Biochemist: The target is the ribonuclease E inhibitor RraB from Micrococcales: MTRTSTIDEQLSEWTAQRDVRIENDDDLAASRSVEHFASFRRRAAAETAAEALRAAGFEVVIGRRAFKTLLEATRAETLGDGDVEAFLTVVVPIIESRGGDYDGWGALIVKSGAAPQPAPDRA

The starting minibinder is: QNKDYILSFPFHKKIYLVEIPGVSDEEAKSLKAKVIDINKKQLEVIFTYIDKDGDIKTIEVILDKN

Predicted structure:
Amino acid sequence: MTRTSTIDEQLSEWTAQRDVRIENDDDLAASRSVEHFASFRRRAAAETAAEALRAAGFEVVIGRRAFKTLLEATRAETLGDGDVEAFLTVVVPIIESRGGDYDGWGALIVKSGAAPQPAPDRA
Amino acid sequence: QNKDYILSFPFHKKIYLVEIPGVSDEEAKSLKAKVIDINKKQLEVIFTYIDKDGDIKTIEVILDKN
């Protein structure tokens, strides 16, 4: 088995996702909400991850589903060159260092001429 | 007017392009997703948003992992 870090796997998938976004007229420079999804076996571990993520500027929600604790971290981002690597480099180590599994991320397509979401540090 | 959401869950080397029907640009500002790993074959994505009347709306989508 090739040893591939979580970030390397996500960046490999980003290459293909970028093509799909461009084919669907996504304006990669537009700000949009990016949502990260992670799971933990222990709620206490998720709560320590949430504290660290909030300190890094994310909005974090913790939920419960049967036998797992789910963590969702959200921040406004652009999807330009290096942006995806940058937010993965912040989020993934926080999740994994606390025993979580980083599951993936998602965001809306923002078409050219659409009204983008406001930047996170300007009201 | 439909929105498209892309979700990347690379354990299955699959990119999900999910159409969300009936969501305006304004409603999309409040859109949030929850992803639930239901079983070995399926993911559930639950979108919530606040509609033009101020009501919370929910759209549930089942995605095939394979």
């Amino acid at each position: 088995m090739t040893r591939t870090s979580t970030i390397d796997e996500q960046l490999s998938e980003w290459t293909a996702q970028r093509d799909v976004r461009i084919e669907n007229d996504d304006d990669l420079a537009a700000s949009r909400s990016v949502e990260h999804f992670a799971s933990f076996r222990r709620r206490a571990a998720a709560e320590t991850a949430a504290e660290a993520l909030r300190a890094a500027g994310f909005e974090v929600v913790i939920g419960r589903r049967a036998f797992k604790t789910l963590l969702e971290a959200t921040r406004a981002e652009t999807l330009g060159d290096g942006d995806v690597e940058a937010f993965l480099t912040v989020v993934v180590p926080i999740i994994e260092s606390r025993g979580g599994d980083y599951d993936g991320w998602g965001a809306l397509i923002v078409k050219s001429g659409a009204a983008p979401q406001p930047a996170p540090d300007r009201a | 007017q439909n929105k498209d959401y892309i979700l990347s869950f690379p354990f299955h080397k699959k990119i999900y392009l999910v159409e969300i029907p009936g969501v305006s640009d304004e409603e999309a500002k409040s859109l949030k997703a929850k992803v639930i790993d239901i079983n070995k074959k399926q993911l559930e994505v639950i979108f919530t948003y606040i509609d033009k009347d101020g009501d919370i709306k929910t759209i549930e989508v089942i995605l095939d992992k394979n």

Structural biologist: All the structures and outcomes here are computed rather than measured, and real binding may differ.

Biochemist: Take V to P at position 35, in the binder's third strand, where the valine rests against the target's F37. Is the variant predicted to lose affinity?

Structural biologist: No, it gains predicted affinity and becomes the reference. Proline still lies against F37, while the binder's K34 loses its packing on the target's E72. The ring may usefully stiffen the backbone, but the contacts don't explain the gain.

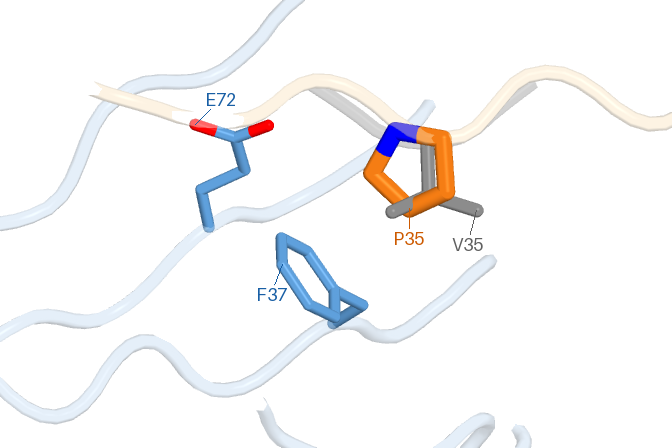
V to P at position 35 near the target's F37 and E72, with the old side chain gray, the new one orange and target residues blue. In every panel, a dashed line is a polar contact in that particular model; the discussion ignores those that don't recur across predictions.

Biochemist: In the binder's first strand, S8 hydrogen-bonds to the target's E13 and pairs backbones with its W105. Does S to V at position 8 outperform the reference in predicted binding?

Structural biologist: No, they perform alike, so serine stays. Valine keeps the backbone pairing and packs against the target's E13 and Q17, perhaps making up for the lost hydroxyl.

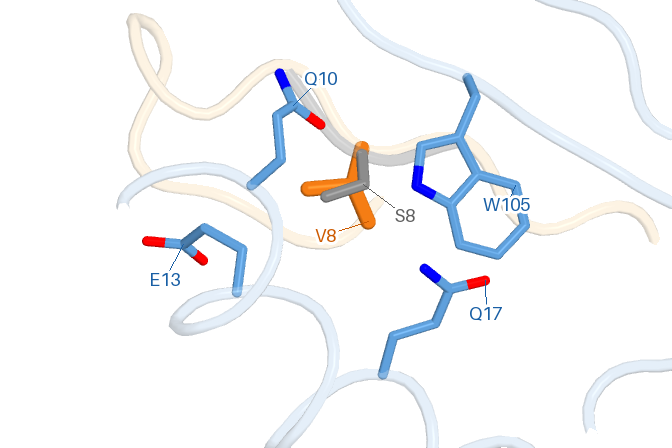
S to V at position 8, with the target's Q10, E13, Q17 and W105.

Biochemist: Next come D to E at position 4 and Y to E at position 5. D4 pairs backbones with the target's I109. Y5 hydrogen-bonds to the target's E35 and G106 backbone, and lies along G106, A107 and L108. Does this variant enhance predicted binding?

Structural biologist: No, it reduces it sharply and is dropped. E4 keeps the pairing and adds a salt bridge to the target's K111. E5, though, loses the tyrosine's hydrogen bonds and brings negative charge close to E35. That repulsion is a plausible cause, although the mutations aren't separated.

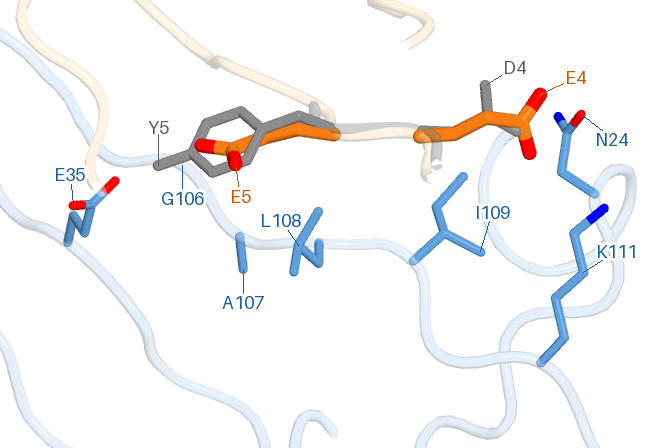
D to E at position 4 and Y to E at position 5, with target residues including E35, I109 and K111.

Biochemist: The binder's L7 contacts the target's F37. Does modelled binding rise after L to Y at position 7?

Structural biologist: No, it falls a long way, and leucine stays. Tyrosine touches the target's F37, G104 and W105 and hydrogen-bonds to the D103 backbone, while the binder's P10 loses the target's Q10. The bulky ring may fit poorly despite its extra contacts.

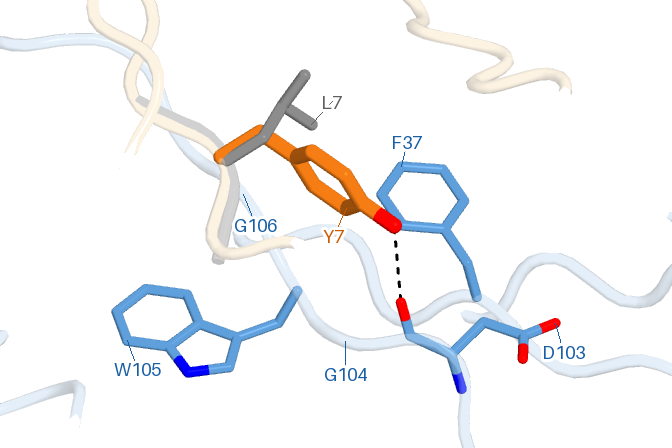
L to Y at position 7, with target residues including F37, D103 and W105.

Biochemist: Now combine Y to S at position 5 with L to P at position 7, replacing the tyrosine bonded to the target's E35 and the leucine on its F37. Is the prediction a gain, a loss or neutral?

Structural biologist: A large loss, so neither is kept. The model cannot place this binder reliably. Serine lacks tyrosine's reach, and proline may distort the strand that pairs with the target; either could be responsible.

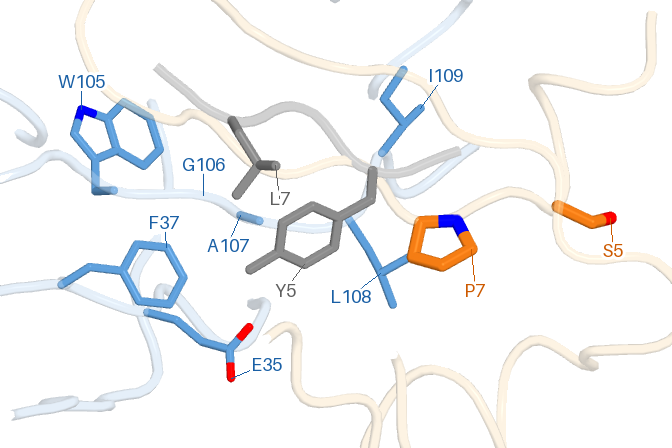
Y to S at position 5 and L to P at position 7, laid onto the earlier pose near the target's E35 and F37.

Biochemist: The binder's F11 sits in a loop without lasting contact with the target. Does F to Y at position 11 cost predicted affinity?

Structural biologist: No, it is preserved, and the reference stands. Tyrosine finds no stable partner either, which probably explains why the hydroxyl matters so little.

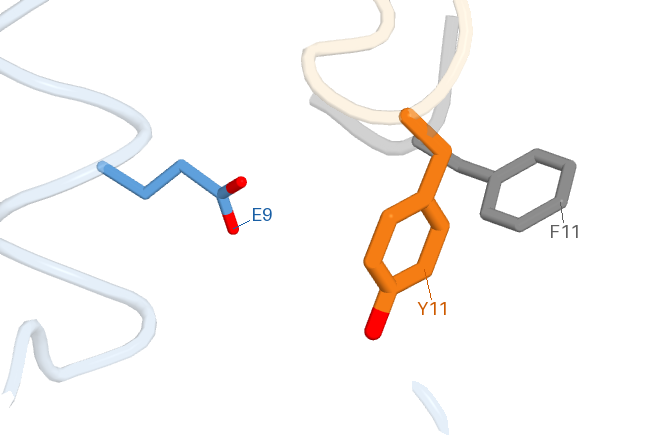
F to Y at position 11, with the target's E9.

Biochemist: What about Y to V at position 5 alone, where the tyrosine engages the target's E35 and G106 through L108? Is it expected to outperform the reference?

Structural biologist: No, it underperforms badly and is discarded. Valine reaches only L108, and new packing by the binder's K32 and A33 doesn't compensate. This isolates position 5, and suggests that the site needs tyrosine's broad ring, its hydroxyl or both.

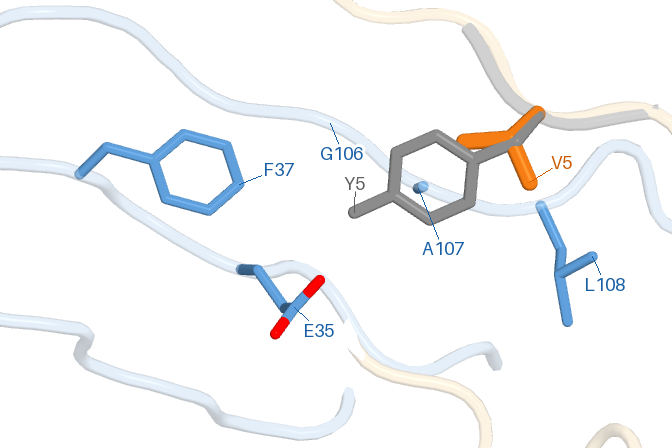
Y to V at position 5, with target residues including E35, G106 and L108.

Biochemist: The binder's loop residue P10 leans on the target's E9 and Q10. Does P to N at position 10 enhance modelled binding?

Structural biologist: No, it is essentially unaltered, so proline stays. Asparagine hydrogen-bonds to the target's Q10 and W105 backbone, and its own backbone pairs with W105. The pose shifts: the binder's I6 replaces D4 in pairing with the target's I109, and Y5 loses its bond to E35. Gains and losses seem to cancel.

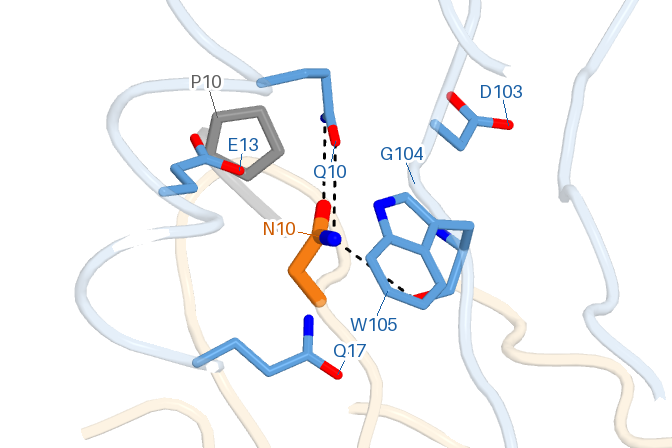
P to N at position 10, with the old binder laid onto the new pose near the target's Q10 and W105.

Biochemist: Consider I to Y at position 15 with A to V at position 33. In the binder's second strand, I15 touches the target's A16 and Q17, while the A33 backbone hydrogen-bonds to the target's E35. Does predicted binding rise?

Structural biologist: No, it stays flat, and neither is carried forward. Tyrosine extends along the target's helix to V20, while valine meets F37 and the bond to E35 disappears. Both may be tolerated, or one may offset the other.

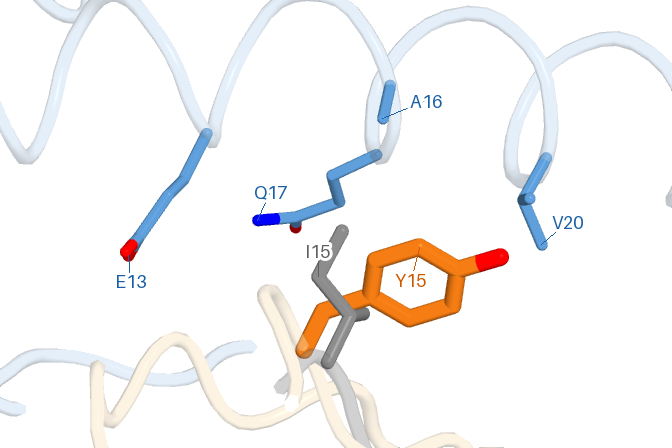
I to Y at position 15, with the target's E13, A16, Q17 and V20.

Biochemist: The next variant has L to R at position 17 and P to I at position 35. L17 only grazes the target's V20, N24 and I109, and P35 sits on its F37. Is that a predicted gain, loss or neutral?

Structural biologist: A loss, so the reference holds. Arginine hydrogen-bonds to the target's N24 and isoleucine still meets F37, but the binder's L7 loses contact with that ring. Giving up proline may contribute, given its earlier benefit, though arginine could also be at fault.

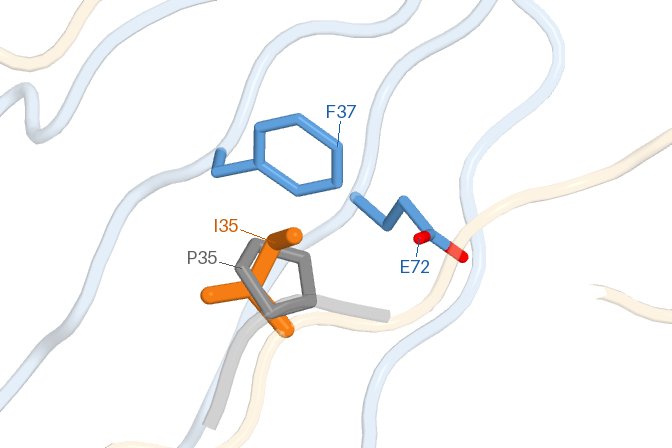
P to I at position 35, with the target's F37 and E72.

Biochemist: Then D to S at position 4 with I to Q at position 20. D4 pairs with and packs against the target's I109, and I20 just brushes its L108. Is affinity expected to drop?

Structural biologist: Yes, steeply, and both are set aside. Serine keeps the I109 contacts, and glutamine has no consistent partner on the target. Such small contact changes don't explain the loss. Removing a hydrophobic strand residue might weaken the binder's fold, but neither mutation is tested alone.

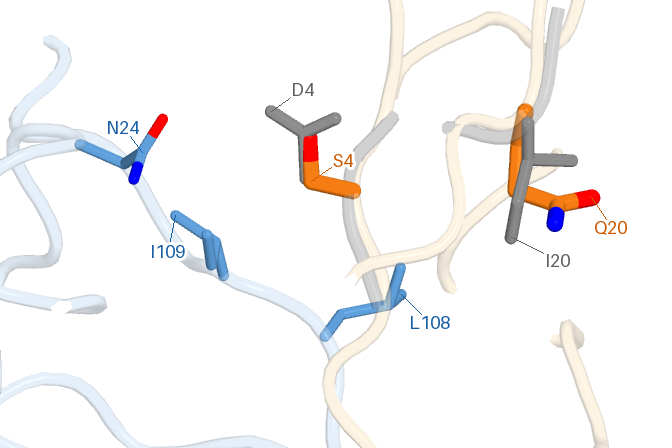
D to S at position 4 and I to Q at position 20, with the target's N24, L108 and I109.

Biochemist: Back to the proline against the target's E9 and Q10. Does P to S at position 10 beat the reference in predicted binding?

Structural biologist: No, they come out alike, and the reference is unchanged. Serine bonds to the target's W105 backbone, and the pose shifts as it does with asparagine, with the same trades at I109 and E35. Both replacements supply a backbone NH that proline lacks, which may encourage this alternative pairing.

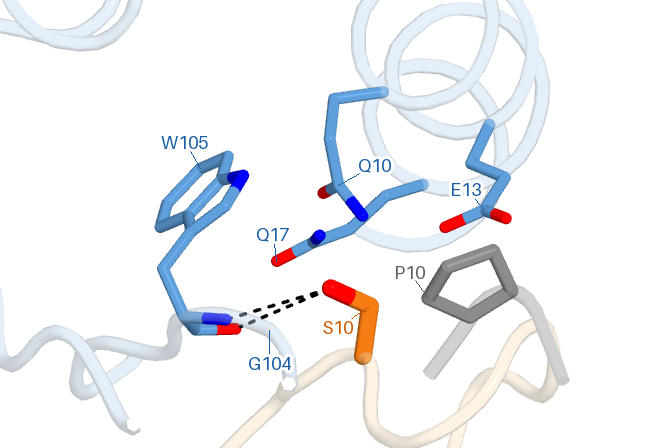
P to S at position 10, with the old binder laid onto the new pose near the target's Q10 and W105.

Biochemist: Does L to V at position 7, again the leucine on the target's F37, enhance predicted binding?

Structural biologist: No, it is about the same, so leucine remains. Valine keeps F37 and also touches the target's G106. Set beside the tyrosine result, this suggests a spot suited to modest aliphatic side chains.

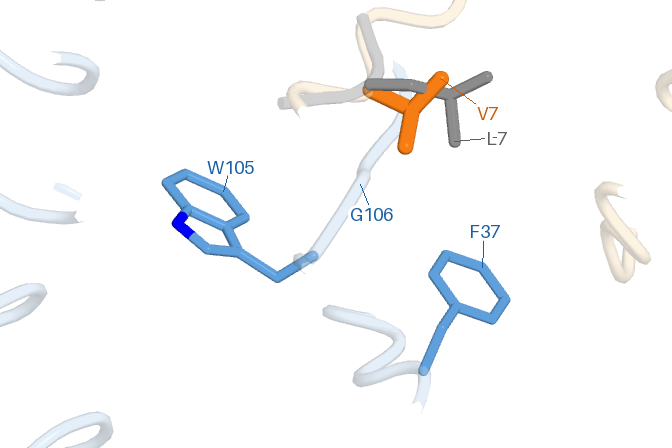
L to V at position 7, with the target's F37, W105 and G106.

Biochemist: Take A to E at position 33 with K to R at position 34. The A33 backbone bonds to the target's E35, and K34 hardly reaches its E72. Does computed binding rise?

Structural biologist: No, it falls heavily, and the variant is dropped. No dependable pose emerges. A glutamate so near the target's E35 could be repelled, but I can't separate that from the arginine's effect.

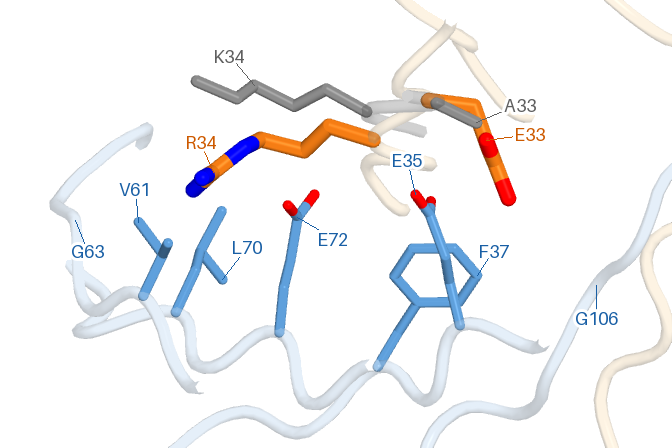
A to E at position 33 and K to R at position 34, with target residues including E35, F37 and E72.

Biochemist: Now S to K at position 8 with K to L at position 32. S8 bonds to the target's E13 and W105, while K32 skims its E35 and T74. Does the model call it a gain, a loss or neutral?

Structural biologist: A large loss, with the binder's placement uncertain, so neither is kept. Lysine may be too long where serine and valine both fit, or leucine may remove a useful charge near the target's acidic residues.

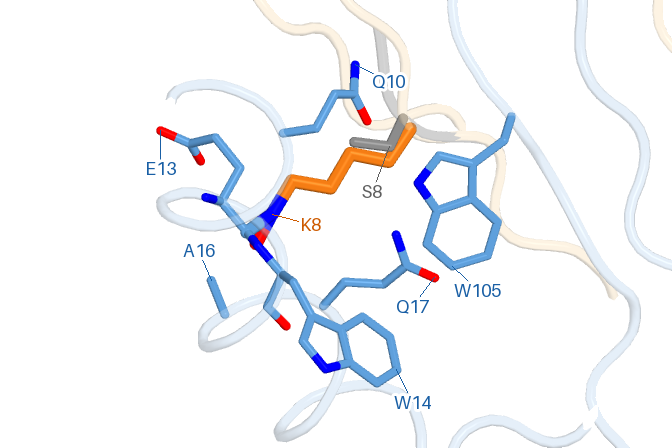
S to K at position 8, with target residues including E13, Q17 and W105.

Biochemist: In the binder's loop, we have F to L at position 9 and H to K at position 12. F9 lightly touches the target's E13, D103 and G104, and H12 has no persistent contact. Does this variant lose predicted affinity?

Structural biologist: No, it gains, and becomes the new reference. Leucine only grazes the target's F37 and D103, and K12 has no settled partner. The binder's K14 now packs on the target's E13, while P10 leaves Q10. The loop may sit better, or added positive charge may suit the acidic surface, but the contacts offer no clear explanation and neither mutation can take sole credit.

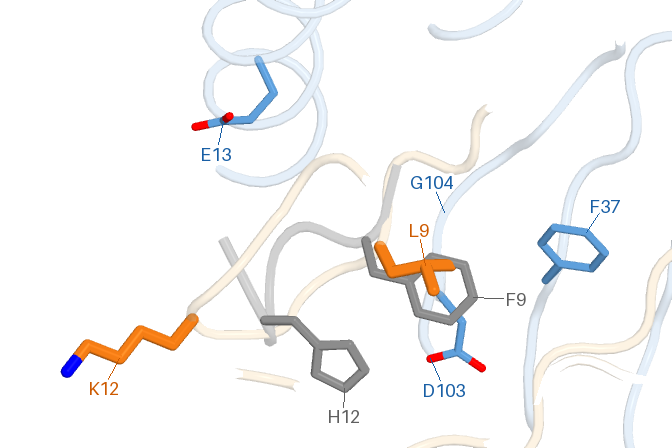
F to L at position 9 and H to K at position 12, with the target's E13, F37, D103 and G104.

Biochemist: The binder's K32 makes only glancing contact with the target's E35, E59 and T74. Is K to R at position 32 predicted to outperform the reference?

Structural biologist: No, they perform alike, and lysine stays. Arginine packs against E35 and forms a salt bridge with E59. Lysine already supplies the charge, which may leave little to gain.

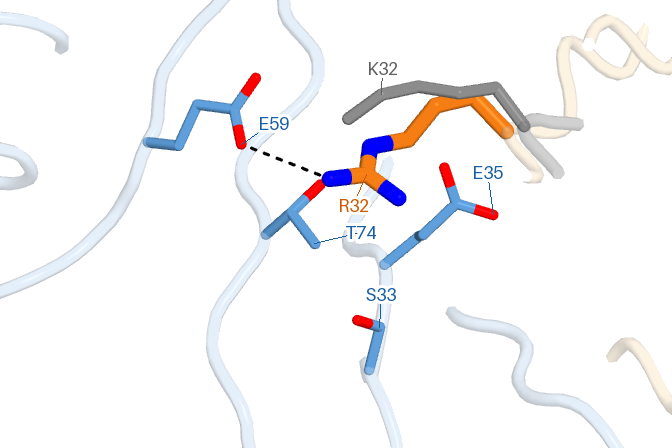
K to R at position 32, with the target's S33, E35, E59 and T74.

Biochemist: Which design is best overall?

Structural biologist: The one with V to P at position 35, F to L at position 9 and H to K at position 12. It is predicted to bind better than the start, with a confidently modelled interface: QNKDYILSLPFKKKIYLVEIPGVSDEEAKSLKAKPIDINKKQLEVIFTYIDKDGDIKTIEVILDKN

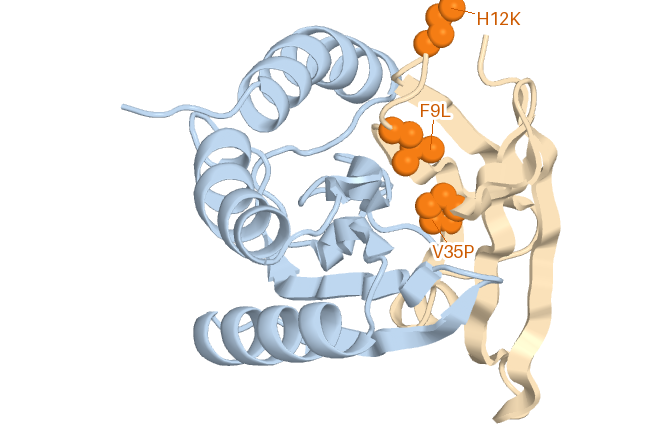
The final complex, with the target pale blue, the binder pale orange and the side chains that differ from the start as orange spheres.

Biochemist: So what does this target want from a binder?

Structural biologist: The predictions favor a strand paired along the target's W105 to I109, through the backbones of the binder's D4, I6 and S8. Tyrosine at binder position 5 is the clearest side-chain preference, lying along that target strand and hydrogen-bonding to E35. I6 packs against the target's helix at Q17, V20 and R21, though it is never varied. The target's F37 is best met by leucine or valine at binder position 7 and proline at 35. Small side chains suit position 8, and the loop does better with L9 and K12 together.

The predictions argue against shrinking Y5 or putting tyrosine at position 7. More tentatively, since these come from paired mutations, they disfavor acidic residues near the target's E35, proline at binder position 7, lysine at 8 and glutamine at 20. An added hydrogen bond or salt bridge is not by itself a sign of better predicted binding.